Nanobody variants against a polymorphic toxin type 30 domain-containing protein

The target was a polymorphic toxin type 30 domain-containing protein from Actinomycetes.

Target sequence: MRALKPDPNGGAQKGIEYKRKDPETGNTVRLRVHDKDGTAPEGSNAANGDVYRISIGGRYQDEAGNLYHRQVHNPNSPNYNAAAANRTHIPWPSQHPLPY

Starting nanobody (the binder), numbered sequentially along the chain: QVQLVESGGGLAQAGGSLRLSCAASGRTSDIVMMAWFRQPPGKEREFVAAGSVESDKSYYADSVKGRFTISRDNAKNTVYLQMNSLKPEDTAVYYCAALEFLFGGVPKVYFYWGQGTQVTVSS

Folding the sequences together gives this model.
């Protein structure tokens, strides 16, 4: 577990990362949880509240289990996909434990 | 699955102390955090304290900082809430919660809640 650094440009200010290696696949599996990101696109999950992301070997998972490229959120990448980037930022349920 | 059972609630006088316990059972190896929430009469459930299973980090609501201490006995899969300097506004049903992160297979986040224990603080 590690604390995520506050974003000096007005993004997420609180967050935490958990990671372990999956012994079956050798992939690093990560959970990142962070508060509202003021730099995220208007109307996105990350702009609206606390969110989490799960990554497997660097690829991001949506709620259905689909995996997307590590650059899915980067507008300068050929792998950019705004809808998938939003789906991989999964809203943290209200009134539930926050790890920060 | 994970089951959480709270105990240690009851009546206290203002300025007094209580110690709550929460025992976790079942599939507990992937719990990454345990927490306490409370629901005052007529109000929504609110955060009280959280402790990381993987570190010594603890987090507290401002209203309880300096008065309440969360601790964990990893051998017993039990988390505690030591409540000192109790106030009437601490009256609530206290709930234990756990965050599980499954890292293997299809990774997933799960939340578990206990049934709650009543704490009543009289003036």
């Amino acid at each position: 577990m590690r604390a995520l650094k506050p974003d000096p440009n007005g993004g997420a200010q609180k967050g935490i990362e958990y990671k372990r290696k999956d012994p079956e696949t050798g992939n690093t599996v990560r959970l990142r949880v962070h508060d509202k990101d003021g730099t995220a696109p208007e109307g996105s999950n990350a702009a609206n509240g606390d969110v989490y992301r799960i990554s497997i070997g660097g690829r991001y998972q949506d709620e259905a289990g689909n995996l997307y490229h590590r650059q899915v959120h980067n507008p300068n990448s050929p792998n950019y996909n705004a809808a998938a980037a939003n789906r991989t930022h999964i809203p943290w349920p209200s009134q539930h434990p926050l790890p920060y | 699955q994970v089951q959480l059972v709270e105990s240690g609630g009851g009546l206290a006088q203002a300025g007094g102390s209580l110690r709550l316990s929460c025992a976790a059972s079942g599939r507990t190896s992937d719990i990454v955090m345990m927490a306490w929430f409370r629901q005052p009469p007529g109000k929504e459930r609110e955060f009280v304290a959280a402790g990381s299973v993987e570190s010594d980090k603890s987090y507290y609501a401002d209203s309880v900082k300096g008065r309440f201490t969360i601790s964990r006995d990893n051998a017993k899969n039990t988390v505690y809430l030591q409540m000192n300097s109790l106030k009437p506004e601490d009256t609530a049903v206290y709930y234990c919660a756990a965050l599980e992160f499954l890292f293997g297979g299809v990774p997933k986040v799960y939340f578990y809640w206990g049934q709650g224990t009543q704490v009543t603080v009289s003036s």

All structures and binding outcomes below were estimated by computation, and none was measured.

1. The F101G and G104W mutations severely compromised predicted affinity. In the starting binder, F101 in CDR3 lay against target V29, R30, L31 and I54, while G104 only grazed target D22. The candidate could not be placed reliably on the target. Losing a hydrophobic ring or crowding the loop with tryptophan could each have been responsible, and the starting design remained the current lead.

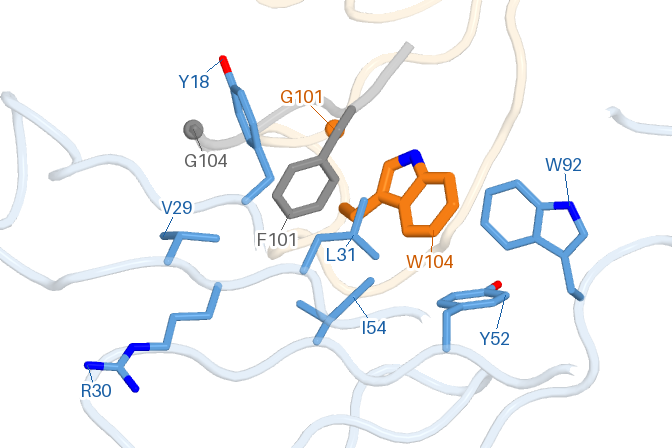
Close-up of F101G and G104W near target V29, R30, L31 and I54, with old side chains gray, new ones orange and target residues blue. The close-ups each come from a single predicted structure, whose polar contacts are dashed; a bond that most other predictions lack is treated as absent in the text.

2. Predicted binding strength for the E54Q/V109G candidate was far lower than for the current lead. Binder E54 in CDR2 had hydrogen-bonded to the backbone of target M1, and V109 in CDR3 had rested on target L31, Y52 and W92. No dependable complex emerged. Because glutamine can still hydrogen-bond, removing the nonpolar side chain at 109 seemed the likelier cause.

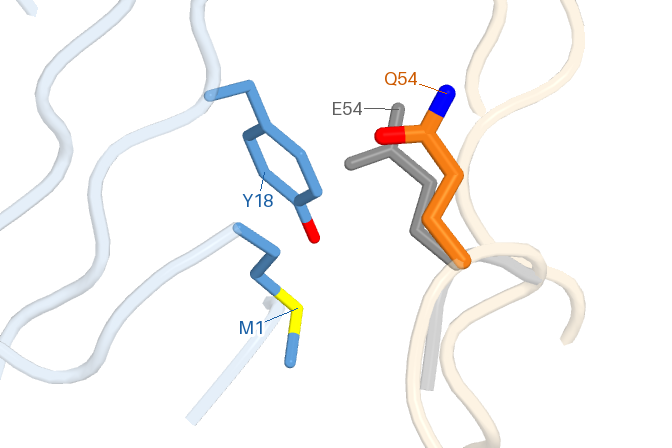
Close-up of E54Q, laid onto the earlier pose, with target M1 and Y18.

3. Together, K57S, F101I, V106Y and P107Y were predicted to favor complex formation strongly. In CDR3, Y107 retained proline's contacts with target V29, I54, I56 and Q61 and added hydrogen bonds to target D22, T25 and N27. Y106 covered target Q61, A64 and G65, where valine had hardly reached, while I101 kept only target L31. In CDR2, S57 gained a hydrogen bond to the target M1 backbone. The tyrosines plausibly helped by widening the interface, although no mutation was isolated. All four were carried forward.

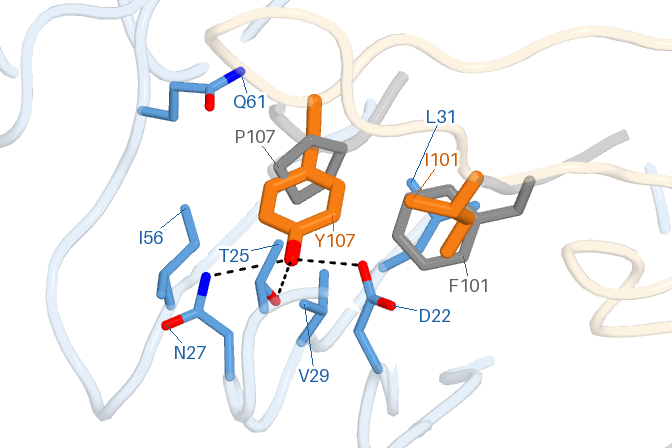
Close-up of P107Y and F101I with target D22, T25, N27, V29, L31, I56 and Q61.

4. Predicted affinity for the M33I/S52E candidate stayed about the same. In CDR1, I33 met target Y18 as methionine had. In CDR2, E52 reached target Y18 and hydrogen-bonded to the backbone of target M1, which serine had only brushed. The salt bridge from binder D30 to target R20 disappeared, so gains and losses may have cancelled. Neither mutation was kept.

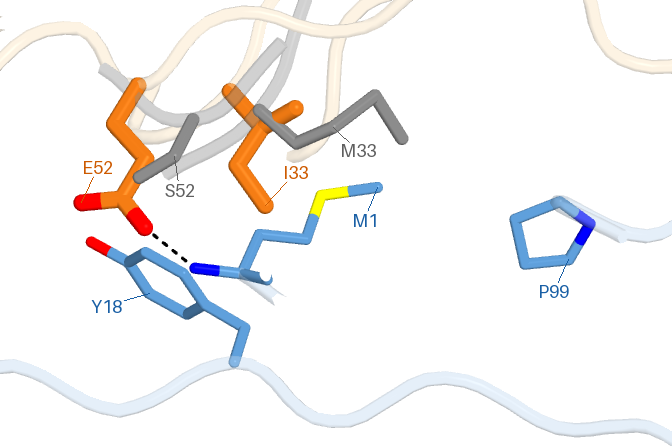
Close-up of M33I and S52E with target M1, Y18 and P99.

5. According to the model, V32L with S58R likely enhanced binding. Valine in CDR1 had contacted target Y18 and R20, and the longer leucine extended this to target K19 and L31. Binder position 58 in CDR2 remained marginal to target M1, so better nonpolar filling at 32 was the more plausible explanation. This candidate became the current lead.

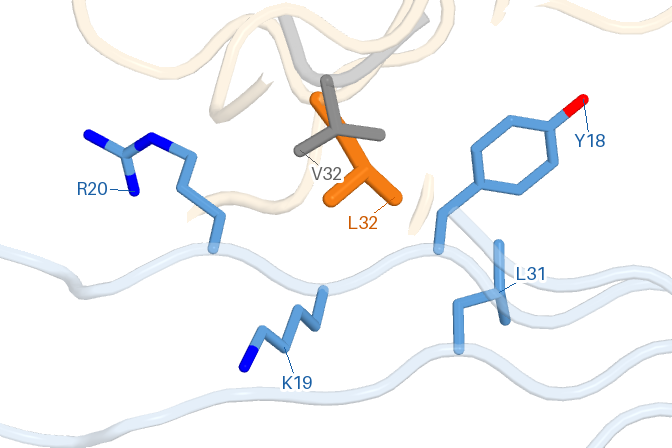
Close-up of V32L with target Y18, K19, R20 and L31.

6. The M33I, S52E and E54D mutations compromised predicted affinity. Binder I33 added contact with target M1, and E52 again bonded to that residue's backbone. However, the shorter D54 lost glutamate's contact with target R20, as did binder S29 and D30 their backbone hydrogen bond and salt bridge, respectively. Loosening around this arginine may have outweighed the gains, and the candidate was dropped.

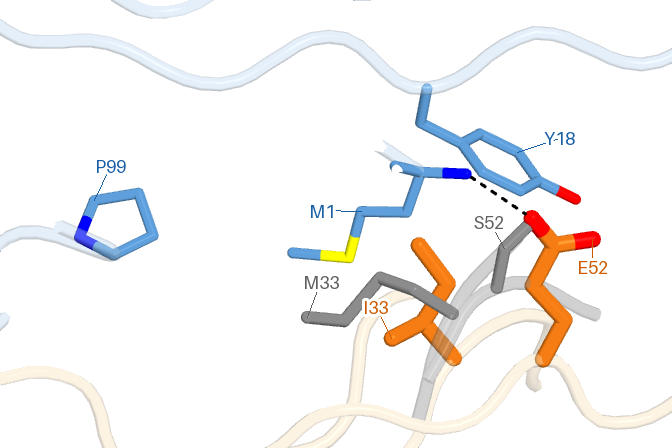
Close-up of M33I and S52E with target M1, Y18 and P99.

7. Modelled binding strength for the D30F/I101Y candidate was far below that of the current lead. In CDR1, F30 exchanged the salt bridge with target R20 for contact with target E24. Binder Y101 hydrogen-bonded to target D22 and kept target V29, but left target I54. The new bond evidently did not compensate, though the two mutations could not be separated. Both were discarded.

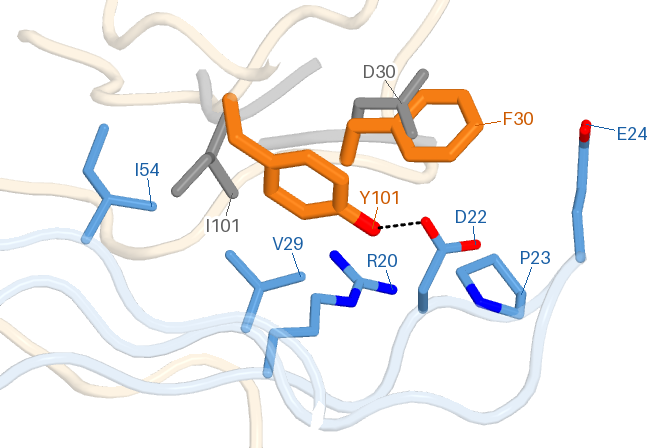
Close-up of I101Y and D30F with target R20, D22, P23, E24, V29 and I54.

8. In combination, I31L, A50Q, Y59T and Y107T were predicted to disfavor complex formation strongly. Binder L31 gained a backbone hydrogen bond to target R20, and Q50 in CDR2 bonded to target Y18 and the P99 backbone. However, T59 in CDR2 gave up tyrosine's packing against target A3, I16 and Y100, and T107 lost the bonds to target D22, T25 and N27. Shrinking both aromatic residues probably cost more than the polar additions returned, and the current lead stood.

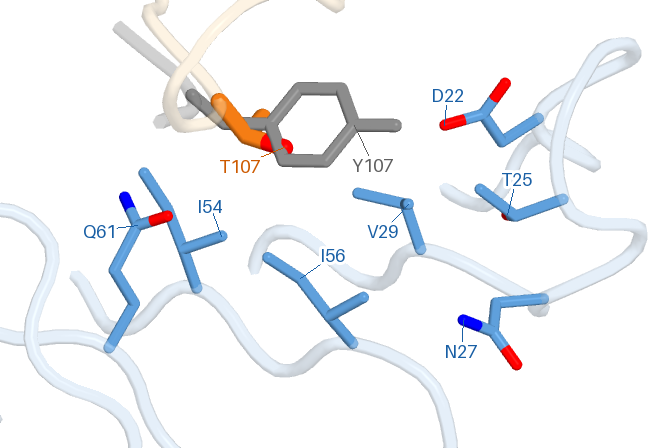
Close-up of Y107T with target D22, T25, N27, V29, I54, I56 and Q61.

9. Predicted affinity for the D30S/Y107E candidate fell sharply. Binder S30 could not form the salt bridge with target R20. E107 kept contact with target I56 and Q61 but placed a negative charge beside target D22, to which tyrosine had hydrogen-bonded. Repulsion probably added to the lost contacts, and neither mutation was retained.

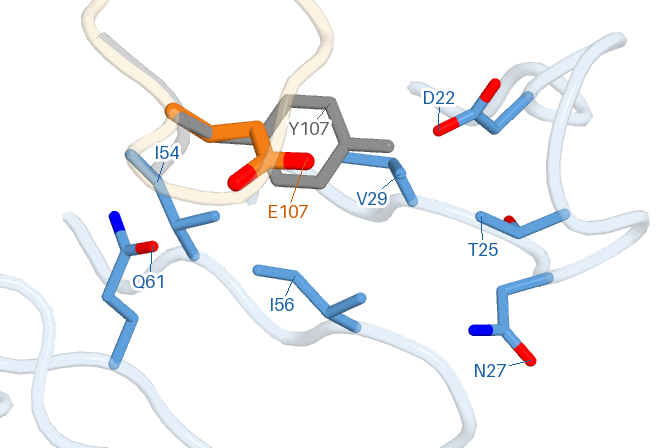
Close-up of Y107E with target D22, T25, N27, V29, I54, I56 and Q61.

10. According to the model, L32F, I101Y, Y106V and Y107N likely diminished binding greatly. Binder F32 lost target K19, V106 retained only target A64, and N107 touched target I54 and Q61 without tyrosine's hydrogen bonds. Y101 met the same target residues as isoleucine, V29 and I54. The loss could not be assigned to one mutation, and the candidate was set aside.

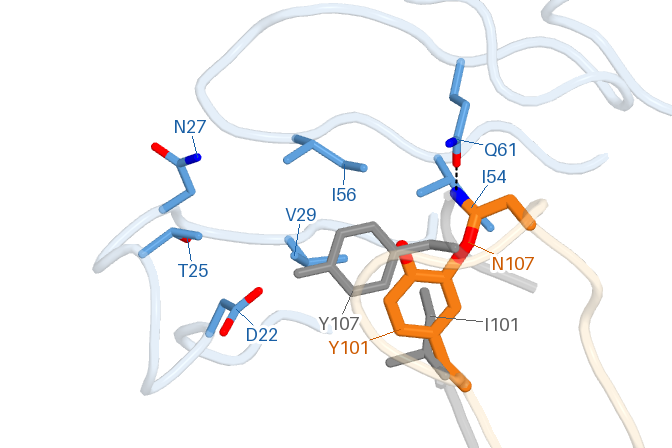
Close-up of Y107N and I101Y with target D22, T25, N27, V29, I54, I56 and Q61.

11. The R58K and Y107N mutations largely spared predicted affinity. Binder K58 stayed peripheral, like arginine, while N107 made no stable contact at all. Binder F103 in CDR3 moved onto target V29 and I56, possibly standing in for the tyrosine. Y107 was therefore not indispensable, and Y107N alone seemed unlikely to explain candidate 10. The current lead was unchanged.

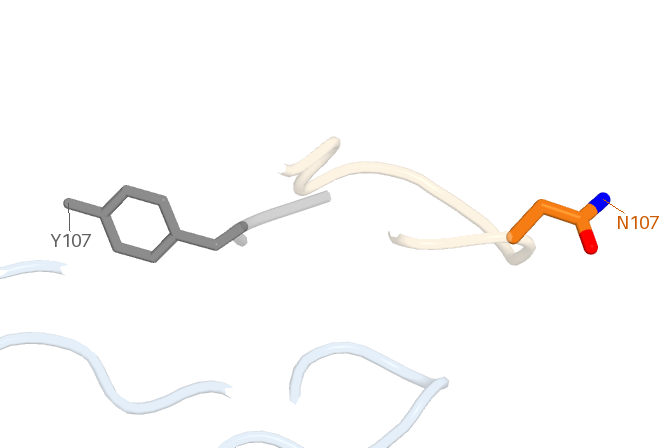
Close-up of Y107N, with the earlier binder laid onto the new pose and no target residue near enough to be drawn.

12. Predicted binding strength for the L99Y/Y107F candidate was far lower than for the current lead. Binder L99 in CDR3 had contacted target L31, and phenylalanine at 107 lacked the hydroxyl available for bonding near target D22. The model found no reliable arrangement. Since candidate 11 had tolerated losing Y107, crowding at 99 was a plausible cause. Both mutations were dropped.

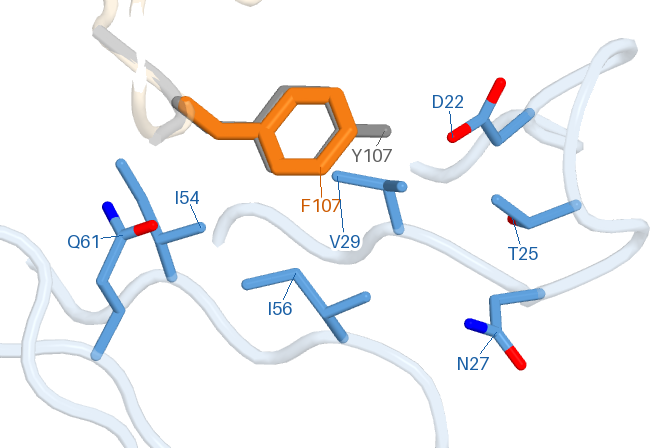
Close-up of Y107F with target D22, T25, N27, V29, I54, I56 and Q61.

13. Together, S52E, L102V and V109L were predicted to favor complex formation. Binder E52 hydrogen-bonded to the backbones of target M1 and K19, where serine had simply touched M1. L109 contacted target L31, Y52 and W92, whereas valine in the current lead met target L31 and I54. Position 102 in CDR3 made no lasting contact either way, but neighboring I101 gained a backbone bond to target R20. As S52E had brought no gain in earlier combinations, leucine's fit may have mattered. All three were carried forward.

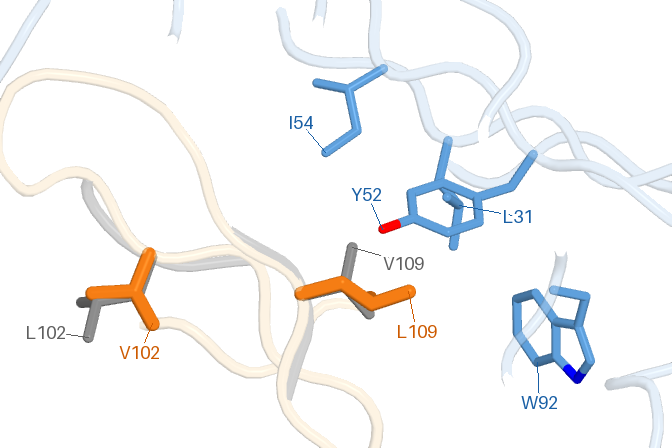
Close-up of V109L and L102V with target L31, Y52, I54 and W92.

14. Predicted affinity for the L32E/F103Y candidate went down. Binder E32 formed a hydrogen bond with target Y18 and a salt bridge with target R20, but lost target K19 and L31, while binder D30 lost its own bridge. Y103 touched target T25 as phenylalanine had. A charge probably suited the partly nonpolar site at 32 less well than leucine, and the candidate was not kept.

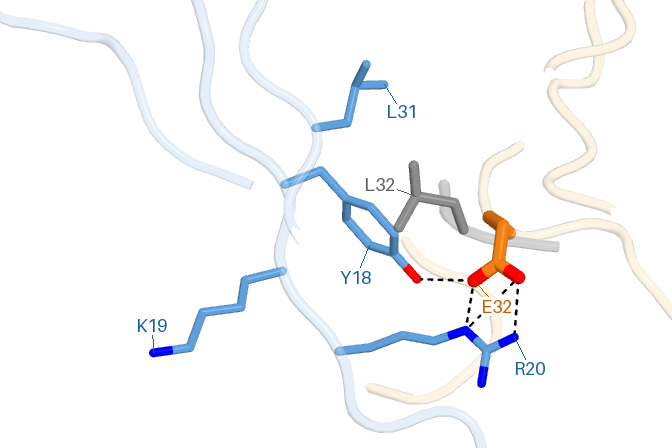
Close-up of L32E with target Y18, K19, R20 and L31.

15. According to the model, I31K, Y59V and L109F likely diminished binding substantially. Binder K31 remained peripheral, V59 lost target I16 and Y100, and F109 met the same target residues as leucine. The binder shifted, pulling its L32 away from target Y18 and K19. Too little bulk at 59 or too much at 109 could have caused this, and the current lead was retained.

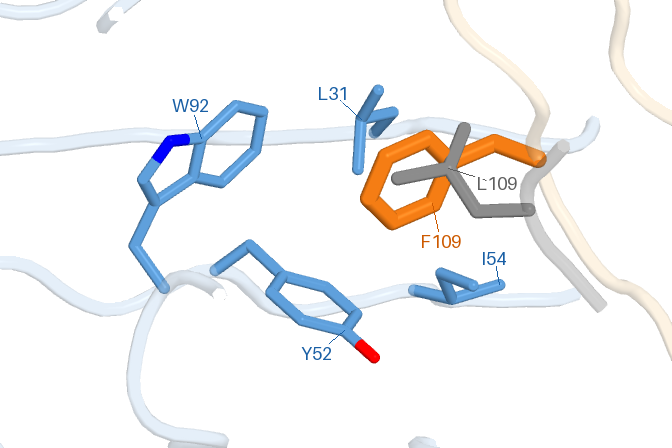
Close-up of L109F with target L31, Y52, I54 and W92.

16. The E54D and F103Y mutations left predicted affinity essentially intact. Like glutamate, binder D54 contacted target R20 and hydrogen-bonded to the target K21 backbone, while Y103 stayed on target T25. The shorter acid thus sufficed here, unlike in candidate 6, where its contact had been lost. Neither mutation was adopted.

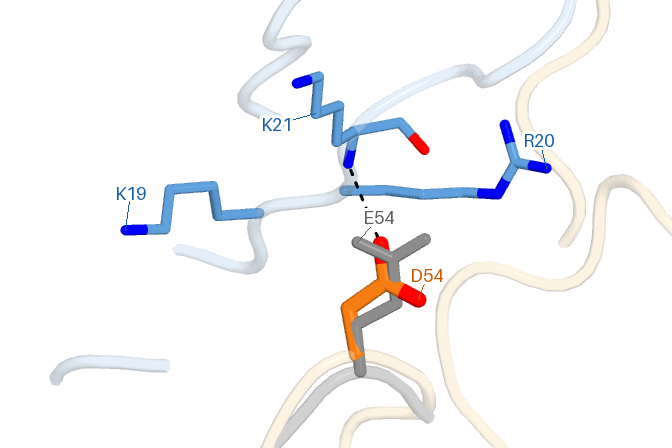
Close-up of E54D with target K19, R20 and K21.

17. Computed binding strength for the M33I/F103Y candidate was about level with the current lead. Binder I33 preserved the contact with target Y18, and Y103 that with target T25. This further tolerance of F103Y pointed to L32E as the liability in candidate 14. The current lead stood.

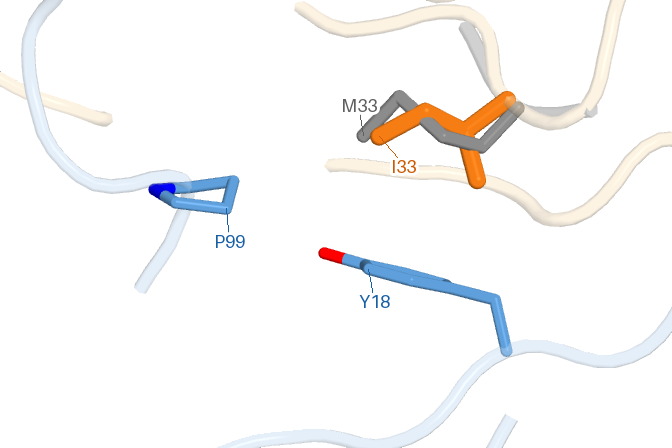
Close-up of M33I with target Y18 and P99.

18. Together, D30Y, S55D, R58F and Y59L were predicted to leave complex formation about unaffected. Binder Y30 traded the salt bridge with target R20 for contacts with target D22 and P23 and a hydrogen bond to target E24. In CDR2, previously peripheral D55 formed a salt bridge with target K19, F58 stayed marginal, and L59 preserved contact with target I16 and Y100. The new interactions may have offset the lost bridge, but none of the mutations was kept.

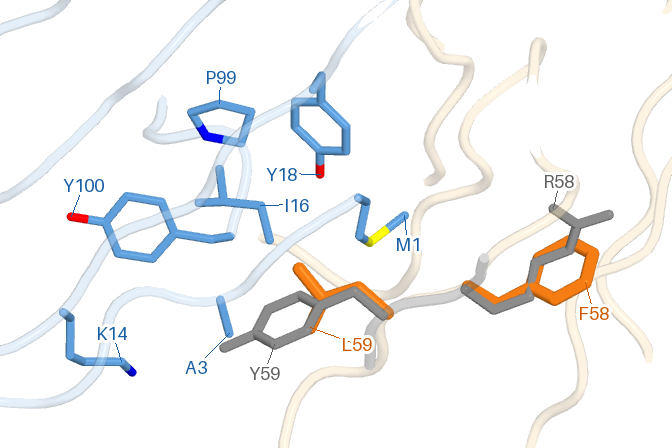
Close-up of Y59L and R58F with target M1, A3, K14, I16, Y18, P99 and Y100.

19. Predicted affinity for the L32M/A50G/Y107R/F111N candidate dropped steeply. Binder L32 and A50 had both contacted target Y18, Y107 had spanned target D22 to Q61, and F111 in CDR3 had lain against target W92, P93 and H96. No trustworthy complex was obtained. Replacing F111 with a small polar residue was one plausible cause among several, and the candidate was discarded.

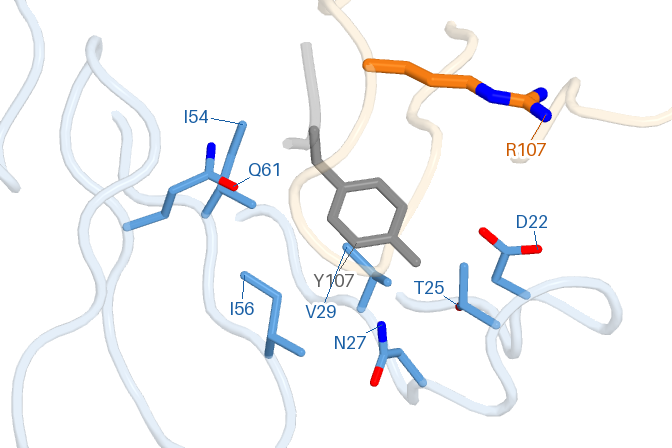
Close-up of Y107R, laid onto the earlier pose, with target D22, T25, N27, V29, I54, I56 and Q61.

Candidate 13 was the best design overall, with a confidently modelled interface and predicted binding far stronger than at the start. It carried V32L, S52E, K57S, S58R, F101I, L102V, V106Y, P107Y and V109L.

Final sequence: QVQLVESGGGLAQAGGSLRLSCAASGRTSDILMMAWFRQPPGKEREFVAAGEVESDSRYYADSVKGRFTISRDNAKNTVYLQMNSLKPEDTAVYYCAALEIVFGGYYKLYFYWGQGTQVTVSS

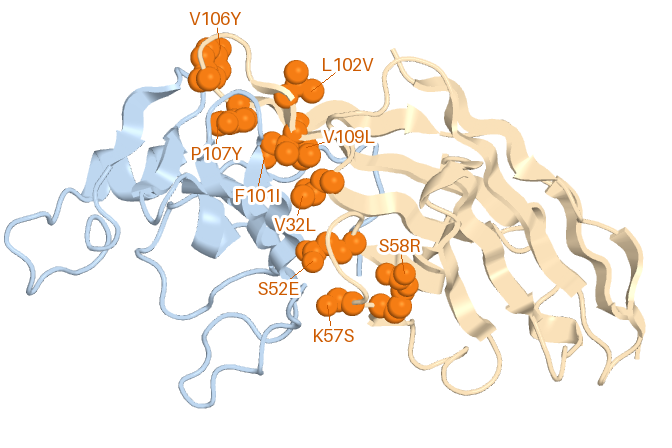
The final complex, with the target pale blue, the binder pale orange and side chains that differ from the start as orange spheres.

The predictions favored medium-sized aliphatic side chains at the center of the interface: binder L32 against target Y18, K19, R20 and L31, binder I101 against target R20, V29 and I54, and binder L109 against target L31, Y52 and W92. Aromatic residues surrounded them. Binder Y106 covered target Q61, A64 and G65, and Y107 combined packing with hydrogen bonds to target D22, T25 and N27, although one candidate tolerated its loss. Binder F111 and framework F37, F47 and W113 lined the target's proline-rich tail. Binder position 59 appeared to need tyrosine or leucine to engage target I16 and Y100.

Acidic residues suited binder positions 52 and 54, which bonded to the target backbone, and position 30 beside target R20, though that salt bridge was replaceable. Positions 33, 58 and 103 accepted conservative changes. The predictions argued against glutamate at binder 32 or 107, glycine or tyrosine at 101, glycine or phenylalanine at 109, and threonine or valine at 59, with the caveat that each was tested only alongside other mutations.